# Editing a minibinder against an ArsR/SmtB family regulator

Target sequence: MKKISRVFKALSDDTRLTIMGLVFRHGHLCVCETERILGISQSKASRHLRYLRDSGVLEDEREGLIINYRLPRDQNDELSTILAMLRELLAGRPIPDSGSVLVQMRAEREAA

Starting binder sequence: DEWLADEAEDLPDLPSDPADREIVLAFGRLLLRAFETGDRRAMREAAARLREGQKQSKMSPEEFMIDVFRAFDRLLSRRRRRRRRRRRR

Folding the sequences together gives this model.
Amino acid sequence: MKKISRVFKALSDDTRLTIMGLVFRHGHLCVCETERILGISQSKASRHLRYLRDSGVLEDEREGLIINYRLPRDQNDELSTILAMLRELLAGRPIPDSGSVLVQMRAEREAA
Amino acid sequence: DEWLADEAEDLPDLPSDPADREIVLAFGRLLLRAFETGDRRAMREAAARLREGQKQSKMSPEEFMIDVFRAFDRLLSRRRRRRRRRRRR
């Protein structure tokens, strides 16, 4: 019960909803990608991503020197239901143009 | 049932426009009812109705969705406080 209230509080923010839309579209997101796409500072991007992680809607995973945020691998029925609902709601929401930026950023990391 | 008569009175973060507030509260209640069933299908149906309501609203989709989520959270919290008060007696 308390977990669900924390989830909805975390989702009651325009920036965090945009982040969730990006994660649904692209699978995962790191702090630097979030900074670039949203045009916000590193500290603000990190704070929003951690808030979503702490609420349970995202989890972080280290890949080398990068921390990626993605949907949890293990979801109980309540979380799964909320994320399915959120995906439906966000399907019509415009999100920032992110495709070319992410392709470029990820290609540069792989080349290095 | 008077406890449910005006659930909007403790929700200062909701739209000030009465028509917008009424719509937001209606959809907040819709989500709460669906959530309480525990049925994923009911939640998806509620979400689809909300998305359709967004298309017919003059509010931006972002404002509409955030305000509905705030209404849902406040309504859920208020229901939990009312249950605690009744049990205290």
């Amino acid at each position: 019960m308390k977990k669900i209230s924390r989830v909805f509080k975390a989702l009651s923010d325009d920036t965090r909803l945009t982040i969730m839309g990006l994660v649904f579209r692209h699978g995962h997101l790191c702090v630097c990608e979030t900074e670039r796409i949203l045009g916000i500072s590193q500290s603000k991007a990190s704070r929003h991503l951690r808030y979503l992680r702490d609420s349970g809607v995202l989890e972080d995973e280290r890949e080398g020197l990068i921390i990626n945020y993605r949907l949890p691998r293990d979801q109980n029925d309540e979380l799964s239901t909320i994320l399915a609902m959120l995906r439906e709601l966000l399907a019509g929401r415009p999100i920032p143009d992110s495709g070319s930026v992410l392709v470029q950023m990820r290609a540069e990391r792989e080349a290095a | 049932d008077e406890w449910l008569a005006d659930e909007a009175e403790d929700l200062p973060d909701l739209p000030s426009d009465p028509a917008d507030r009424e719509i937001v509260l209606a959809f907040g209640r819709l989500l709460l009812r669906a959530f309480e069933t525990g049925d994923r299908r009911a939640m998806r149906e509620a979400a689809a109705r909300l998305r359709e309501g967004q298309k017919q609203s003059k509010m931006s989709p972002e404002e509409f969705m955030i305000d509905v989520f705030r209404a849902f959270d406040r309504l859920l919290s208020r229901r939990r406080r009312r249950r605690r008060r009744r049990r205290r007696r």

The target is a metalloregulator of the ArsR/SmtB transcription factor family, from Gemmatimonadota. The site draws on two largely helical stretches of the target, Met1 to Leu17 and Asp77 to Arg93, which mix hydrophobic, polar and charged side chains. All structures and binding effects here are computed rather than measured, so they may be mistaken.

Each round makes one edit to the parent sequence, the best binder so far. The first parent is the starting minibinder, whose 89 residues cannot be reliably placed on the target.

## Round 1: R40M

Problem: What happens when Arg40, in binder helix 2, becomes an uncharged methionine?

Solution: The edit is predicted to be deleterious. Neither version has a dependable position on the target, so no contact explains the result.

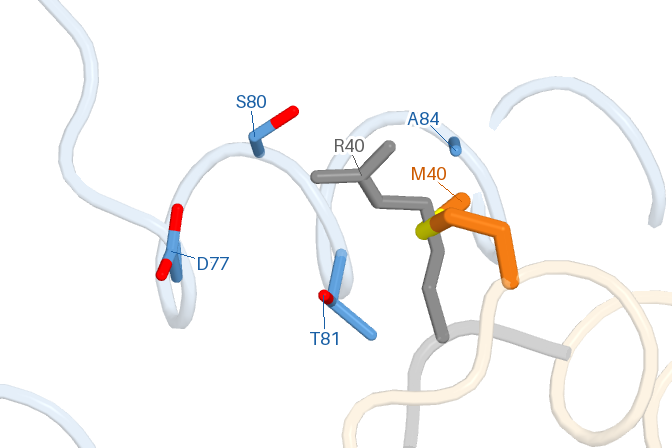
R40M near target Asp77, Ser80, Thr81 and Ala84, with the old side chain gray, the new one orange and target residues blue. The close-ups each come from a single predicted structure, whose polar contacts are dashed; only those that persist from model to model count as bonds in the text.

## Round 2: F35V

Problem: Phe35 in binder helix 1 shrinks to valine. How does the design fare?

Solution: It scores below the parent sequence. An aromatic ring gives way to a small branched group, but with both placements uncertain, we cannot point to a lost contact.

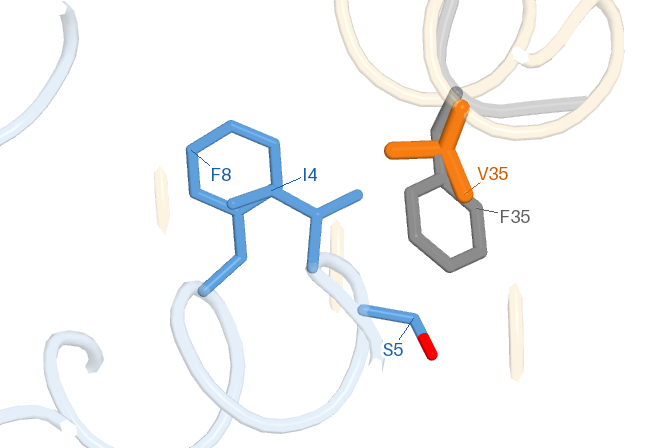
F35V with target Ile4, Ser5 and Phe8, the old binder overlaid on the new pose.

## Round 3: D73Q

Problem: What follows from replacing Asp73, in binder helix 3, with the longer, neutral glutamine?

Solution: Predicted binding is weaker. Length and charge change together, and neither model is settled enough to show which matters.

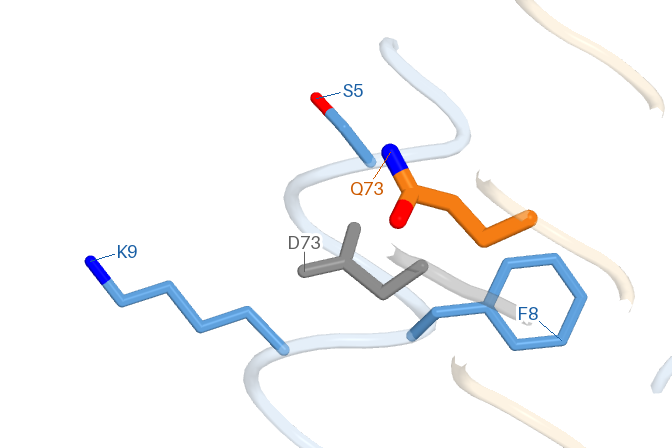
D73Q beside target Ser5, Phe8 and Lys9.

## Round 4: A47E

Problem: Suppose Ala47 in binder helix 2 becomes glutamate. What do you expect?

Solution: The variant is predicted to bind worse. It adds bulk and negative charge, but the binder's location remains unresolved, and so does the cause.

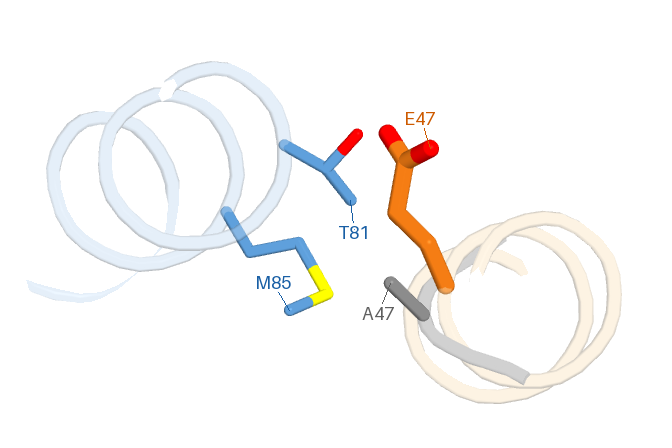
A47E with target Thr81 and Met85, the old binder superposed on the new pose.

## Round 5: R70K

Problem: Arg70 in binder helix 3 becomes lysine, keeping its positive charge. What is the effect?

Solution: The modelled interface improves, and R70K is carried forward. The binder now takes a well-defined position, with Lys70 just grazing target Ser12. The smaller head group of lysine may be easier to accommodate, though so light a contact hardly explains the gain.

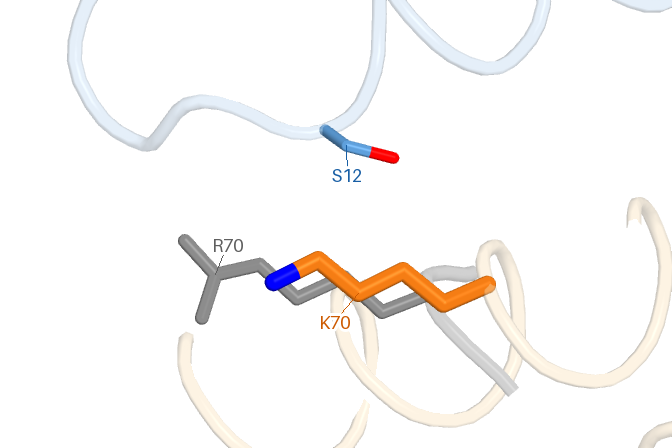
R70K next to target Ser12.

## Round 6: M43F

Problem: How does binder helix 2 take phenylalanine in place of Met43?

Solution: Predicted binding is far weaker. Met43 rests against target Thr81 and Met85, whereas the Phe43 variant has no reliable placement. A rigid ring may not fit where a flexible chain does.

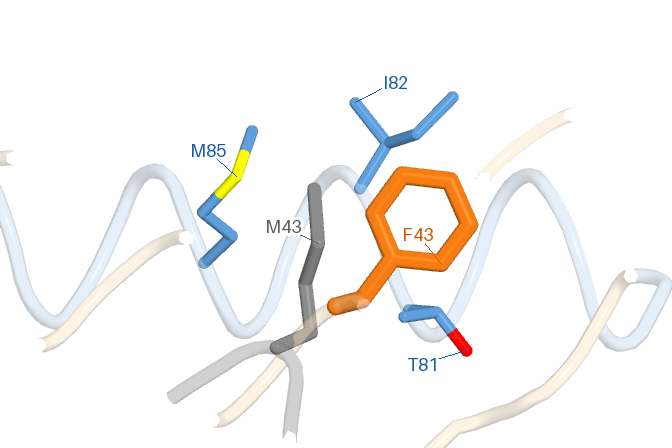
M43F among target Thr81, Ile82 and Met85.

## Round 7: M43D

Problem: What if the binder's Met43 becomes aspartate?

Solution: This variant scores far below the parent sequence. Packing against target Thr81 and Met85 gives way to an uncertain arrangement. Aspartate is short and costly to strip of water. Together with phenylalanine, it suggests that the position needs both nonpolar character and a suitable shape.

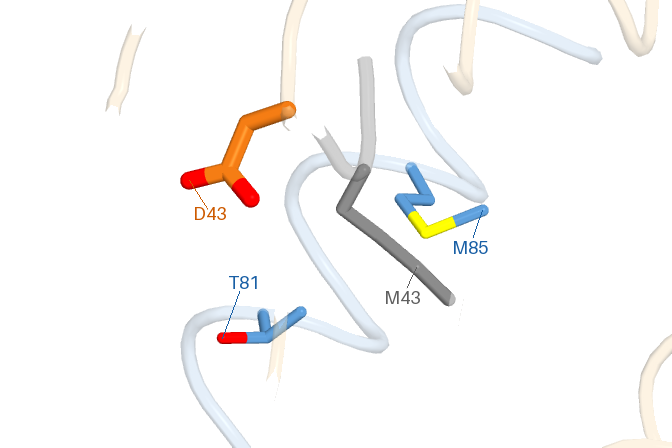
M43D beside target Thr81 and Met85.

## Round 8: R51I

Problem: Arg51 in binder helix 2 becomes the branched, nonpolar isoleucine. Where does that leave the design?

Solution: The edit is predicted to be strongly beneficial, and R51I joins R70K in the parent sequence. Arg51 makes a salt bridge with target Glu88 and a hydrogen bond to its backbone. Ile51 instead nestles against target Met85, Glu88 and Leu89, which suggests that covering this largely hydrophobic patch is worth more than the ion pair.

The whole binder also shifts, which may contribute. Its Phe35 gains target Ile4, its Glu36 reaches target Met1, its Met43 trades target Met85 for Asp77, and its Ala47 leaves target Glu88 and Leu89.

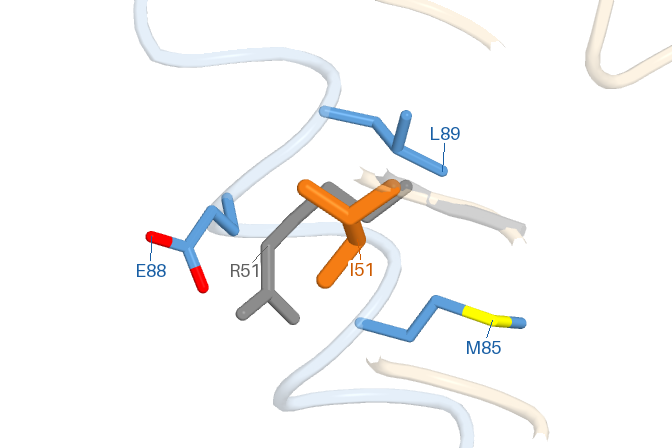
R51I with target Met85, Glu88 and Leu89, the old binder overlaid on the new pose.

## Round 9: F35Y

Problem: Tyrosine adds a hydroxyl to the binder's Phe35. What does that do?

Solution: The modelled interface deteriorates sharply. Phe35 lies among target Met1, Ile4, Glu78, Thr81 and Ile82, bridging both stretches of the site. With Tyr35 the binder cannot be placed with confidence, perhaps because the hydroxyl finds neither room nor a hydrogen-bond partner.

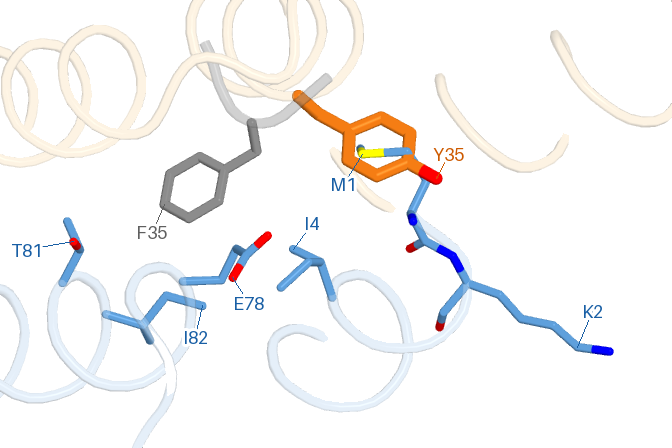
F35Y with target Met1, Ile4, Glu78, Thr81 and Ile82, the variant superposed on the earlier pose.

## Round 10: Q54F

Problem: What comes of exchanging Gln54, in binder helix 2, for phenylalanine?

Solution: The design is predicted to bind much worse. Gln54 leans on target Leu89, while Phe54 leaves the docking uncertain. A neighboring leucine does not guarantee a home for a ring, which may be too bulky here.

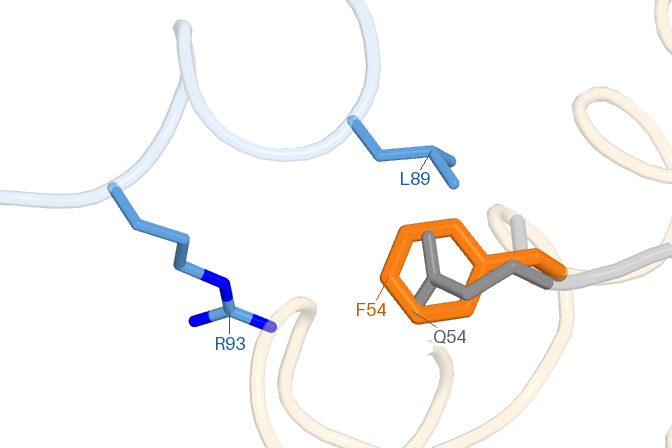
Q54F near target Leu89 and Arg93.

## Round 11: R44K

Problem: Arg44 in binder helix 2 becomes lysine. What is your prediction?

Solution: The edit is predicted to be neutral and is not kept. Both side chains only brush target Thr81, so little changes at the interface.

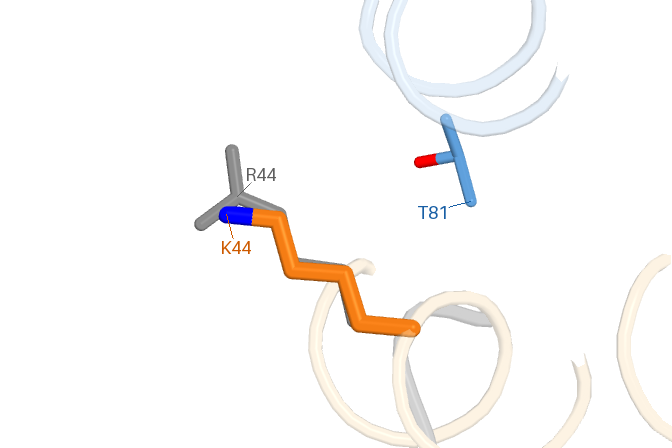
R44K beside target Thr81.

## Round 12: L50W

Problem: How does the design respond when Leu50, in binder helix 2, grows into tryptophan?

Solution: Predicted binding is much weaker. Leu50 fits against target Met85 and Leu89, but with Trp50 no trustworthy arrangement emerges. The large indole probably overfills the space.

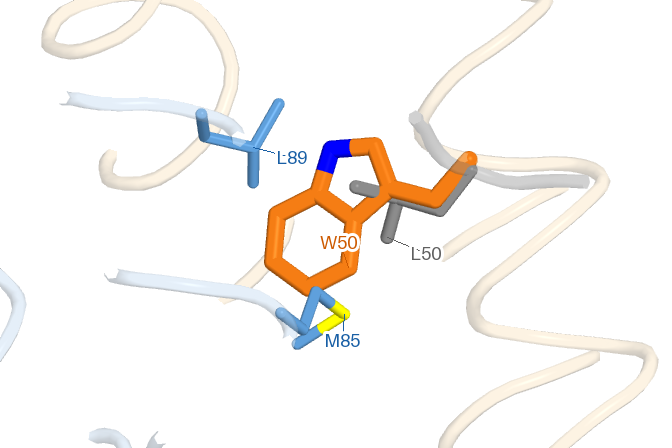
L50W with target Met85 and Leu89, the variant overlaid on the earlier pose.

## Round 13: L76H

Problem: Leu76 in binder helix 3 becomes the more polar histidine. What follows?

Solution: The variant scores about level with the parent sequence, which keeps leucine. Leu76 touches target Met1, and His76 retains that contact while also reaching target Ser5. An added contact need not bring a net gain.

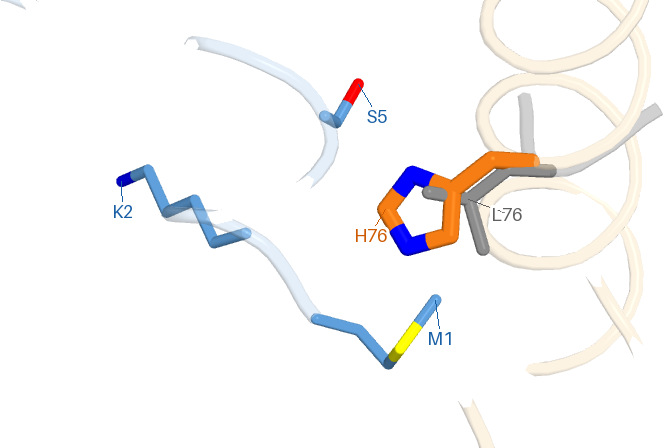
L76H near target Met1, Lys2 and Ser5.

## Round 14: M65R

Problem: What happens if arginine replaces Met65 in binder helix 3?

Solution: The edit is predicted to be severely deleterious. Met65 sits in a cluster of target leucines, Leu17, Leu86, Leu89 and Leu90, and with Arg65 the binder loses its defined position. The likely reason is the cost of burying a charge among hydrocarbons.

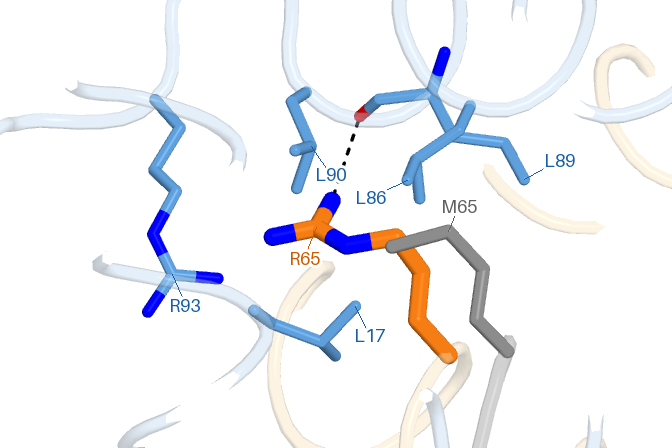
M65R among target Leu17, Leu86, Leu89, Leu90 and Arg93.

## Round 15: F35V

Problem: The binder now carries R70K and R51I. What does valine in place of Phe35 do in this setting?

Solution: It scores far below the parent sequence. Val35 keeps target Met1 and Ile4 but falls short of Glu78, Thr81 and Ile82. The binder's Met43 also loses target Asp77 and Glu78, and its Leu50 loses target Leu89. The ring therefore seems to help seat helix 2 as well.

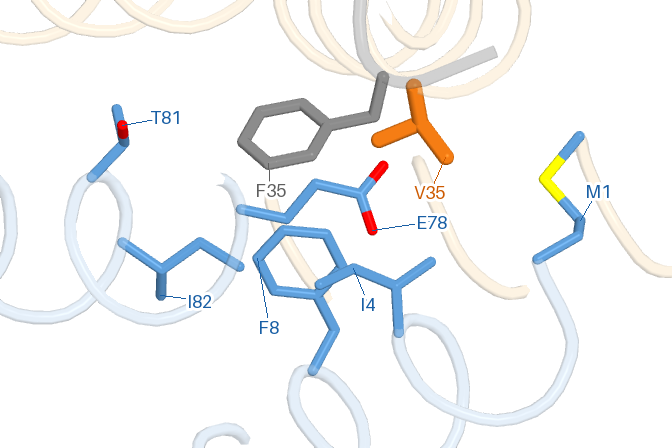
F35V with target Met1, Ile4, Phe8, Glu78, Thr81 and Ile82.

## Round 16: D73N

Problem: Asp73 in binder helix 3 becomes its amide counterpart, asparagine. How does the design fare?

Solution: Predicted binding is far stronger, and D73N enters the parent sequence. Asp73 hydrogen-bonds to target Ser5 and forms a salt bridge with target Lys9. Asn73 gives up the salt bridge but still lies against Lys9 and keeps the bond to Ser5, adding packing against that serine and a hydrogen bond to its backbone.

An amide can donate hydrogen bonds where a carboxylate cannot, which may explain the gain. Glutamine, predicted to be deleterious in round 3, is also an amide. It may be too long, although that round uses a different parent.

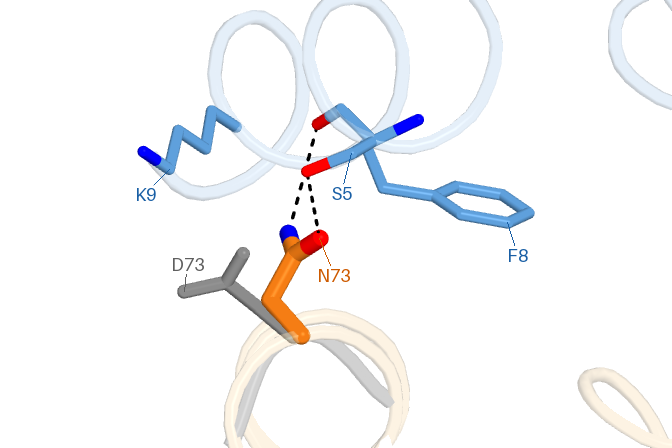
D73N beside target Ser5, Phe8 and Lys9.

## Round 17: M43F

Problem: With R51I and D73N now in place, what does phenylalanine do at the binder's Met43?

Solution: The modelled interface deteriorates greatly. Met43 lies along target Asp77 and Glu78, while Phe43 takes target Glu78, Thr81 and Ile82, the very residues that binder Phe35 loses. The rings appear to compete for one surface. New contacts from binder Arg44 to target Thr81 and binder Pro61 to target Leu89 do not compensate.

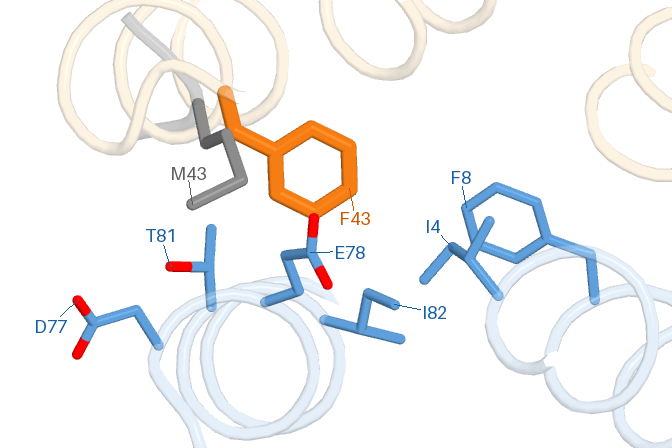
M43F with target Ile4, Phe8, Asp77, Glu78, Thr81 and Ile82.

## Round 18: L31F

Problem: Suppose Leu31 in binder helix 1 becomes phenylalanine. What is the result?

Solution: The variant is predicted to bind worse. Leu31 only skims target Phe8 and Met85; Phe31 presses against both, and binder Pro61 gains target Leu89. However, binder Phe35 loses target Met1 and Thr81, so the new ring may unsettle a more valuable neighbor.

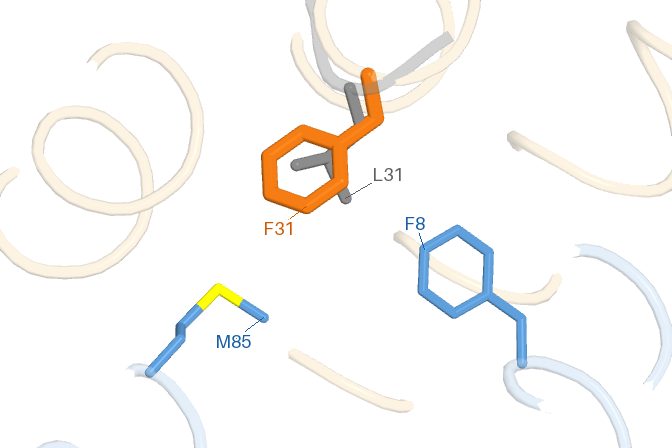
L31F next to target Phe8 and Met85.

## Round 19: E62I

Problem: What comes of changing Glu62, in binder helix 3, to isoleucine?

Solution: Predicted binding is essentially unchanged, so Glu62 stays. Glutamate contacts target Leu17 and Arg93, forming a salt bridge with the latter. Ile62 touches both and adds target Asp14, while binder Phe69 gains target Leu86. The extra packing may roughly offset the lost ion pair.

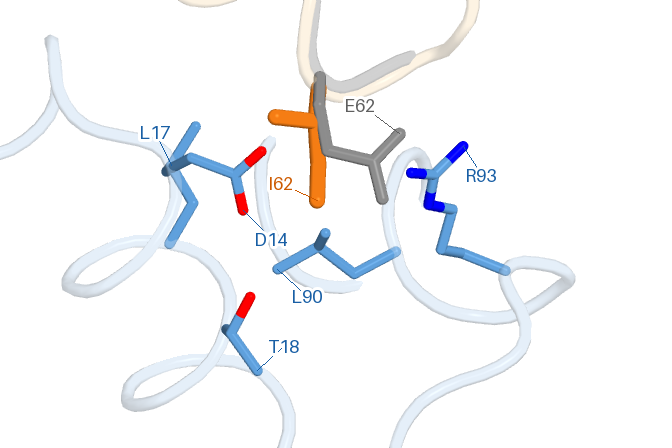
E62I among target Asp14, Leu17, Thr18, Leu90 and Arg93.

## The design with R51I, R70K and D73N

The best design overall carries these three edits. It is predicted to bind far better than the start, with a confidently modelled interface.

Final binder sequence: DEWLADEAEDLPDLPSDPADREIVLAFGRLLLRAFETGDRRAMREAAARLIEGQKQSKMSPEEFMIDVFKAFNRLLSRRRRRRRRRRRR

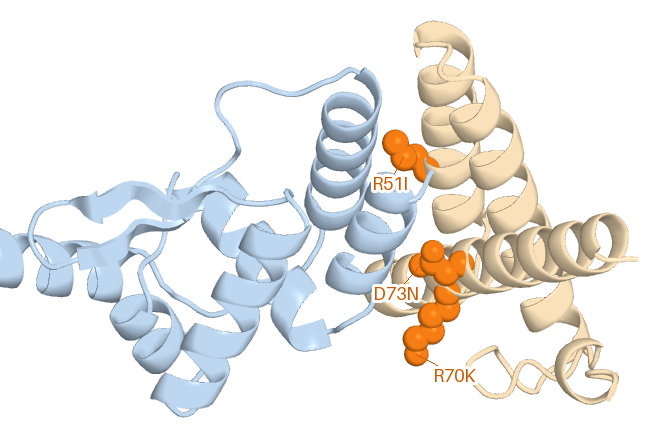
The whole final complex, with the target pale blue, the binder pale orange and the side chains changed by R51I, R70K and D73N as orange spheres.

## What this target wants from a binder

The predictions favor hydrophobic side chains of closely matched size. Binder Phe35 supplies a plain aromatic ring between target Ile4 and Ile82, with a flexible Met43 nearby. Binder Leu50 and Ile51 offer aliphatic surfaces to target Met85 and Leu89, and binder Met65 reaches into the target's leucine cluster. The binder's Phe69 and Phe72 meet target Phe8, and its Ile66 lies along target Ser12 to Asp14 and Leu17, though no round tests those positions.

Among polar residues, the models favor a short amide at binder position 73, hydrogen-bonded to target Ser5, and lysine over arginine at 70. Salt bridges appear replaceable when packing or hydrogen bonding takes over, and binder positions 44, 62 and 76 tolerate the substitutions tried.

The predictions argue against shrinking or hydroxylating binder Phe35, placing charge at 43 or 65, and introducing bulky rings at 31, 43, 50 or 54. They favor new contacts that leave the existing anchors seated.